Recognition of L-rhamnose mutarotase by a nanobody

The target was L-rhamnose mutarotase from Pseudomonadota: MKRFGFSIEVVNDAALEMYKEMHKQVPQEISGDKGALKKIGLQRMSIYLLPNNTLFMQIEANDDFDPLRDFTYALSLHPVVKEWDDKMHGKDNPLLRRSPNNNTELNWLRLEQVYDWSITEIANVS

The starting nanobody, numbered sequentially along its chain: QVQLVESGGGLVQAGGSLRLSCAASGSNLGFAIYGWYRQAPGKQRELVAAIFGFGRTAYADSVKGRFTLSRDNAKNTVYLQMNSLKPEDTAVYYCNVFRVRDYWGQGTQVTVSS

Computed backbone of the complex, before any changes:
Amino acid sequence: MKRFGFSIEVVNDAALEMYKEMHKQVPQEISGDKGALKKIGLQRMSIYLLPNNTLFMQIEANDDFDPLRDFTYALSLHPVVKEWDDKMHGKDNPLLRRSPNNNTELNWLRLEQVYDWSITEIANVS
Amino acid sequence: QVQLVESGGGLVQAGGSLRLSCAASGSNLGFAIYGWYRQAPGKQRELVAAIFGFGRTAYADSVKGRFTLSRDNAKNTVYLQMNSLKPEDTAVYYCNVFRVRDYWGQGTQVTVSS
């Protein structure tokens, strides 16, 4: 299992409230049992609000998961997934804004993991 | 298919008021999120106000206390009451409806003179 951390900025307070509201009812084509998140090998996704309208996303995924490859592949799985992504990151009026430090093709800034502890992984020592 | 018709833009002196309207037509507009965006010359379009399915509203800091968004469910129409207008509020204002996908109006010009 792999773990990844990401950050991104929300463009303003109205966009933040829109973002929160949209996540009360995520479409089944994204988060459902046959949805894109499960199909690309995610096991868990948690999104937290930090100060200064910044979001932190932590994911847990299968060992062969690649964020750029697999989040890109997710956009092809259903039109609803692409439309959701366009609302978040599209050219005209996205809710989210790329970090100026982000030099990659991912919209979210990939963060350095500085510590990882798990009761399950410690139980496998020896 | 959703269609949006905006109205109420125009020229107003600083300190004045305008009321924008957006009439929506189409099916499945229940729990739709209505928003007003604006785009000033040379700037990106920004969300300034939103109203959610149960009537809760949210505003950008730049318009809080001056702009009020309300909804008439019987007419599928939202209103943006803009008070204490400033020259920096000058922009094309766009109505937006989000229900699975975005739908946009054609835009209405608001010009605030000194």

All structures and outcomes described here were predicted by computation, and none was measured in an experiment.

The first variant carried R56N, and its predicted affinity fell far below that of the starting design. In the binder's CDR2 loop, R56 had formed salt bridges with target E17 and E21, despite lying near the like charge of target K24. With asparagine there, no reliable binding pose emerged. The shorter, neutral side chain probably gave up more attraction to the glutamates than it relieved repulsion from the lysine. The starting sequence remained the working design.

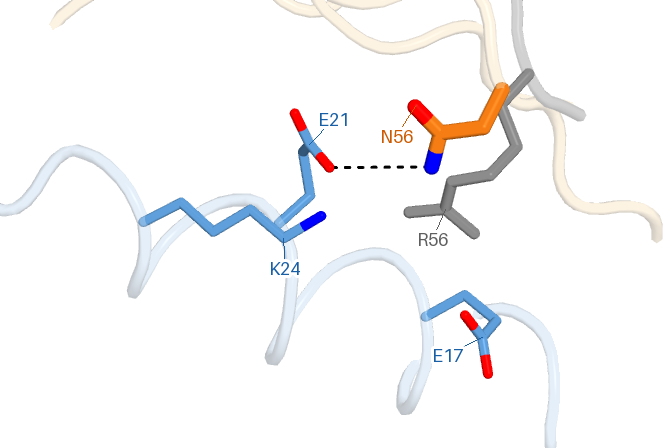
R56N near target E17, E21 and K24, with the old side chain in gray, the new one in orange and target residues in blue. Here and below, any dashes link polar atoms that lie close in one sampled model; the text follows the consensus of the predictions, so the two can differ.

The F52R variant was predicted to bind much worse than the working design. Binder F52, also in CDR2, had rested against E17, M18 and E21 on a target helix, and the arginine variant could not be placed with confidence. Glutamates might seem to invite a positive charge, but their methylene groups, together with methionine, also offer a nonpolar surface that arginine probably suited poorly.

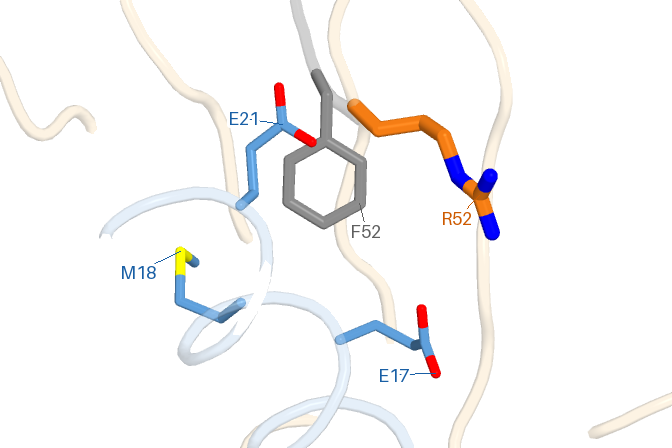
F52R laid onto the earlier design's pose, beside target E17, M18 and E21.

D102A amounted to a large downgrade in predicted binding. The binder's CDR3 aspartate had lain against target K87 and formed a salt bridge with it. Alanine has no carboxylate to pair with the lysine, which may explain why the variant had no dependable pose.

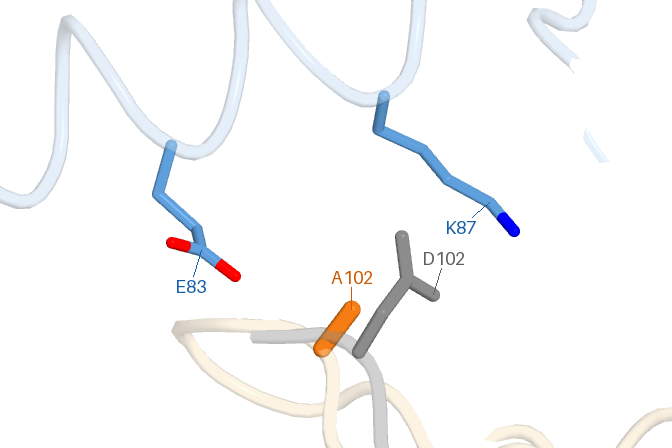
D102A with target E83 and K87.

Computation gave far weaker binding for I33G. In the binder's CDR1, I33 had made close contact with target M18 and E21, and without it the arrangement of the complex became uncertain. Glycine both removes a hydrophobic side chain and loosens the backbone, and either effect could have contributed.

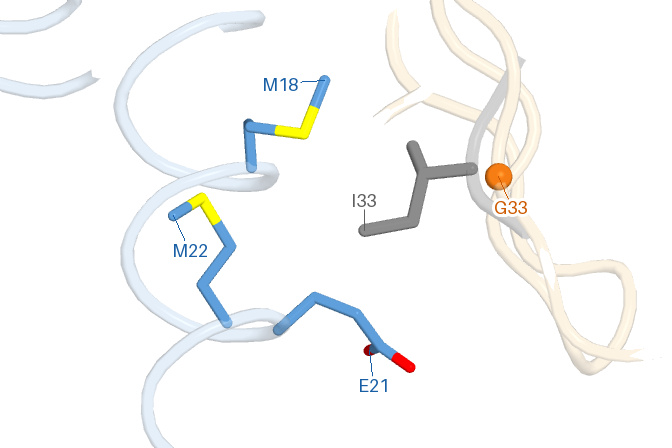
I33G laid onto the earlier design's pose, beside target M18, E21 and M22.

With R101P, predicted affinity dropped sharply relative to the working design. Binder R101 in CDR3 had only grazed target E83, so lost contact hardly explained the absence of a credible pose. Proline restricts the backbone and lacks an amide hydrogen, and it may have distorted the loop immediately beside binder D102.

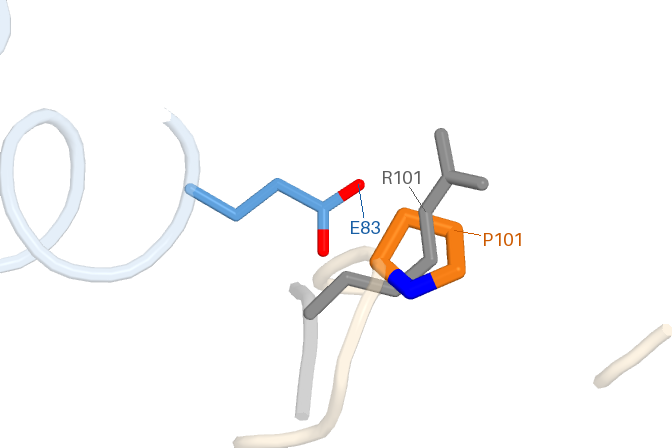
R101P laid onto the earlier design's pose, beside target E83.

For the N96P variant, the prediction was much worse binding. Binder N96, at the base of CDR3, had made only marginal contact with target K87, yet the variant found no well-defined position on the target. The cause was plausibly structural, since proline is poorly suited to the strand that leads into this loop.

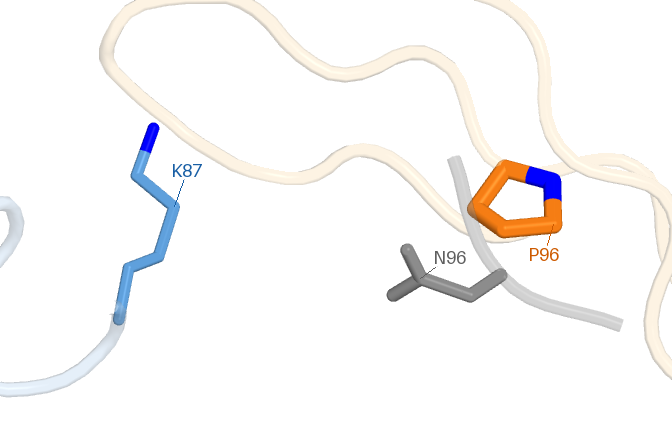
N96P with target K87.

D102K counted as a severe downgrade to modelled binding. Where binder D102 had paired with target K87, the edit set one positive charge against another, and no trustworthy pose resulted. Repulsion was not necessarily the cause, because neutral alanine had also fared very poorly. The simplest inference from both variants was that the salt bridge itself mattered.

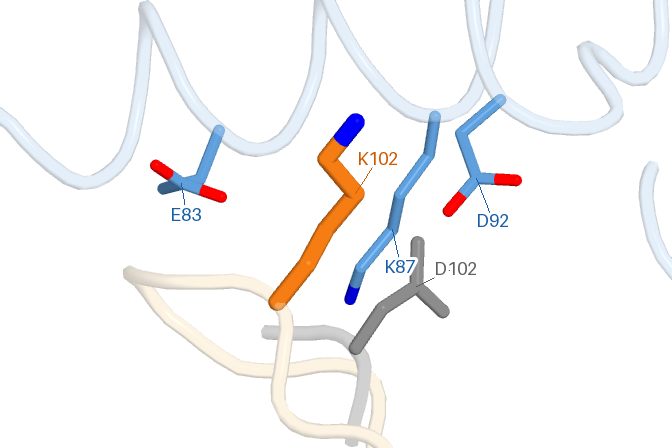
D102K with target E83, K87 and D92.

Far weaker binding was computed for N96W. A small polar binder residue that had just brushed target K87 became the bulkiest of side chains, and the complex could no longer be modelled with confidence. The rigid indole may have lacked room. A position with little target contact does not necessarily border an empty pocket.

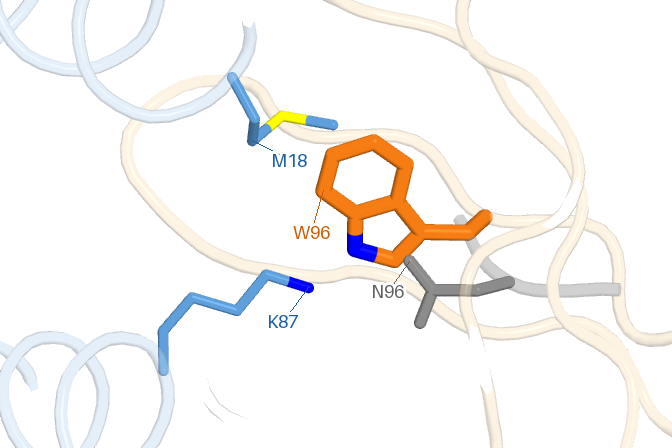
N96W with target M18 and K87.

With F54S, predicted affinity improved over the working design. Neither phenylalanine nor serine at this binder CDR2 position kept a steady contact with the target, although elsewhere binder R101 settled against target E83. Contacts at the edited site did not explain the gain, which may have arisen indirectly through loop conformation. F54S was carried forward into the working design.

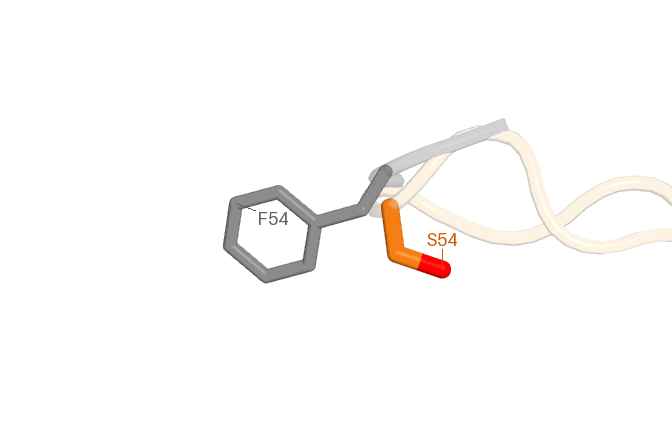
F54S, with no target residue close enough to be drawn.

The V100R variant was predicted to bind the target far better. In the binder's CDR3, valine had made a nonpolar contact with target V80, whereas arginine formed a salt bridge with target E29. Binder N96 also gained a hydrogen bond to target K87. The long, positive side chain apparently reached an acidic partner unavailable to valine and may have helped seat the rest of the loop. V100R joined F54S in the working design.

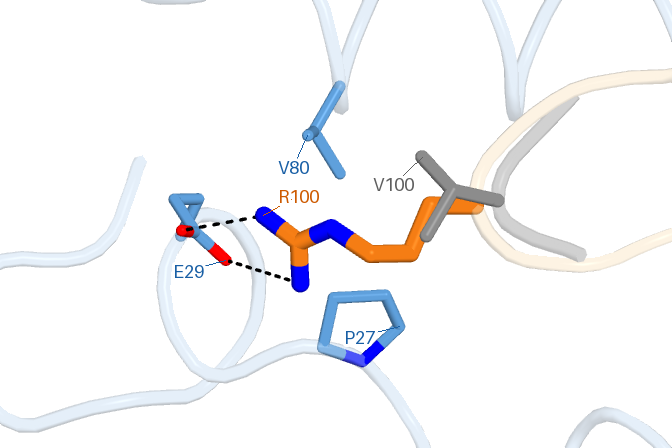
V100R with target P27, E29 and V80.

F52Q represented a large downgrade in predicted binding from this new working design. The binder's phenyl ring had covered target E17, M18 and E21, while glutamine yielded no convincing pose. Since glutamine is neutral, the earlier loss with arginine was unlikely to be a matter of charge alone. Both edits put a flexible, polar side chain where a hydrophobic one seemed to be preferred.

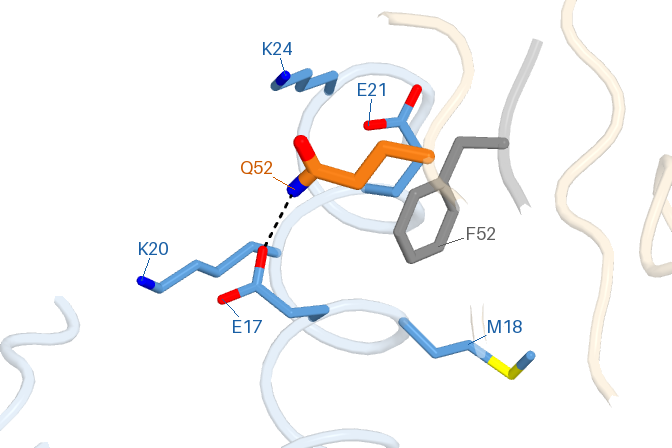
F52Q with target E17, M18, K20, E21 and K24.

Computed binding was weaker for F52H, though the loss was smaller than with glutamine. Histidine stayed against target E21 and formed a hydrogen bond to it, but gave up the contacts with target E17 and M18. Binder A50, A58 and F98 gained contacts with target A14, D13 and E83, respectively, while binder Q44 lost a hydrogen bond to the backbone of target K91. These gains apparently did not make up for a smaller, more polar ring.

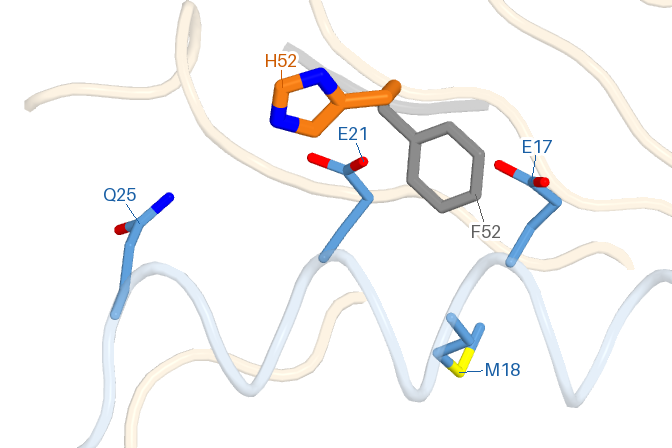
F52H with target E17, M18, E21 and Q25.

With N96Y, predicted affinity diminished relative to the working design. Tyrosine preserved the hydrogen bond to target K87 and pressed against both that residue and target M18, but the pose shifted. Binder F31 and R100 gained backbone hydrogen bonds to target Q25, which binder F98 now touched as well. Meanwhile, binder Y37 lost its packing against target N93, and binder L47 lost its backbone hydrogen bond to target N12 and its contact with target A14. The added bulk probably displaced the nanobody at the expense of these framework contacts.

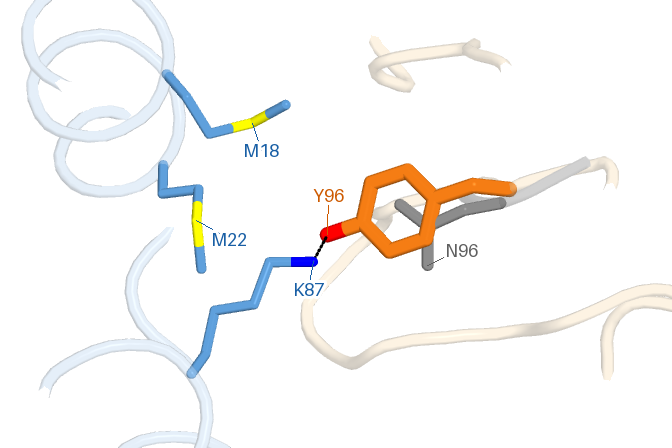
N96Y, with the old binder laid onto the new pose, beside target M18, M22 and K87.

The A58R variant was expected from the modelling to bind much worse. The small alanine in the binder's CDR2 had sat directly against target E17, and arginine left the pose unresolved. Although target D13 and E17 offered negative charge nearby, a space that suited a methyl group was probably too tight for arginine.

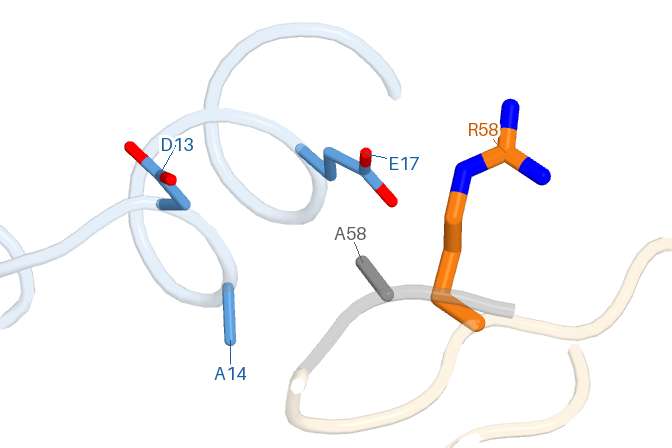
A58R with target D13, A14 and E17.

G35V was a major downgrade to predicted binding. Glycine in the binder's CDR1 had scarcely reached target M18, whereas valine packed against it, and binder R45 gained a salt bridge with target D92. However, binder I33 lost contact with target E21, and the hydrogen bonds from binder Q44 to target K91 and from the binder's L47 backbone to target N12 disappeared. The branched side chain may have acted as a wedge, making a local contact while disturbing the surrounding fit.

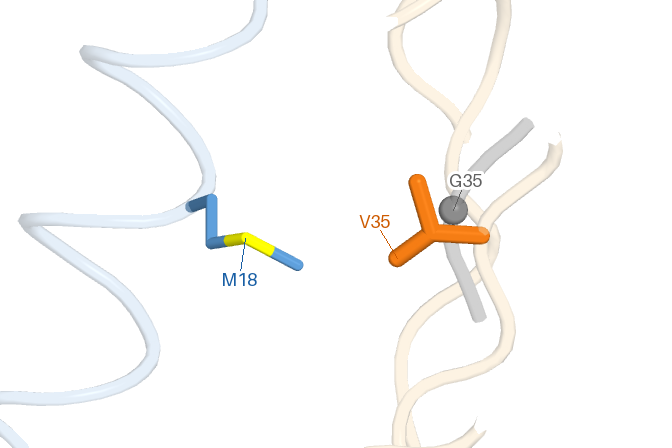
G35V with target M18.

For F98I, the computation gave far weaker binding. In the working design, F98 of CDR3 lay against target M22, W84 and K87. Isoleucine kept the M22 and K87 contacts and picked up target M18, but no longer touched W84. Hydrophobic character alone seemed insufficient here, probably because a broad, flat ring was needed to span the helical surfaces bearing M22 and W84.

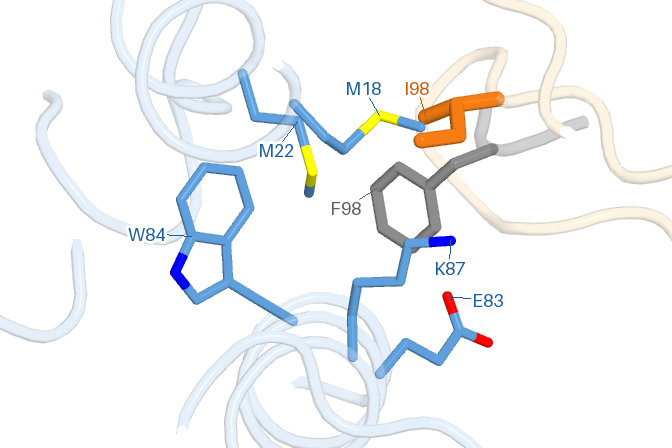
F98I with target M18, M22, E83, W84 and K87.

With F98W, predicted affinity rose above that of the working design. Tryptophan retained the contacts with target M22, W84 and K87 and extended them to target E83. The larger ring system presumably covered more of the same patch, consistent with the loss seen for the smaller isoleucine. F98W was kept alongside F54S and V100R.

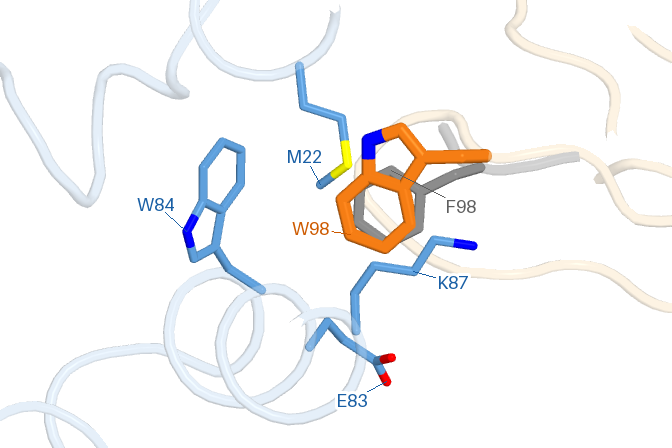
F98W with target M22, E83, W84 and K87.

The F52L variant was predicted to bind about as well as the working design. Leucine remained against target E17 and E21 but not M18, and binder A50 gained contact with target A14. Binder Q44 lost its contact with target D92, and binder R56 its salt bridge with target E21. Set beside the arginine, glutamine and histidine variants, this suggested that position 52 depended on hydrophobic bulk more than on aromaticity. The edit was not carried forward.

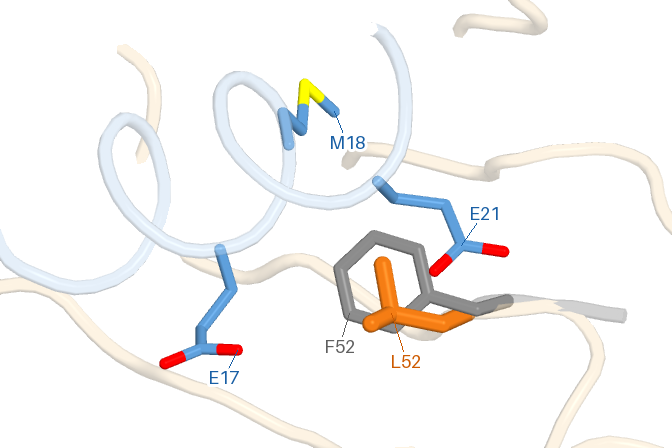
F52L with target E17, M18 and E21.

The best design overall was F54S/F98W/V100R, which had a confidently modelled interface and was predicted to bind far better than the starting nanobody.

Its sequence was: QVQLVESGGGLVQAGGSLRLSCAASGSNLGFAIYGWYRQAPGKQRELVAAIFGSGRTAYADSVKGRFTLSRDNAKNTVYLQMNSLKPEDTAVYYCNVWRRRDYWGQGTQVTVSS

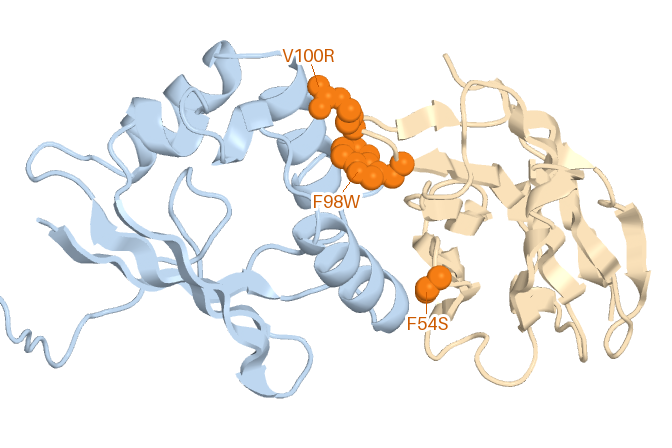
The whole final complex, with the target in pale blue, the binder in pale orange and the side chains that differ from the start as orange spheres.

Taken together, the predictions favored a binder that combined hydrophobic packing with well-placed complementary charges. Against target E17, M18 and E21, they favored isoleucine at binder position 33 and a nonpolar side chain, phenylalanine or leucine, at 52. Across target M22, E83, W84 and K87, they favored a large aromatic residue at binder position 98, with tryptophan the best of those tried. The preferred charges were binder R56 facing target E17 and E21, binder R100 facing target E29, and binder D102 facing target K87. Serine was preferred to phenylalanine at binder position 54, although neither held a contact.

The binder's framework also contributed to the modelled interface, with Y37, Q44, R45 and W104 along the target loop from K91 to N93, L47 against target N12, A14, A15 and M18, and K64 paired with target D13. These positions were never edited, so their side-chain preferences remained untested. In the binder, the predictions disfavored polar residues at 52, glycine at 33, isoleucine at 98, loss of the charge at 56 or 102, and proline at 96 or 101. They also disfavored the larger side chains tried at G35, A58 and N96, where small residues appeared to let the rest of the interface fit closely.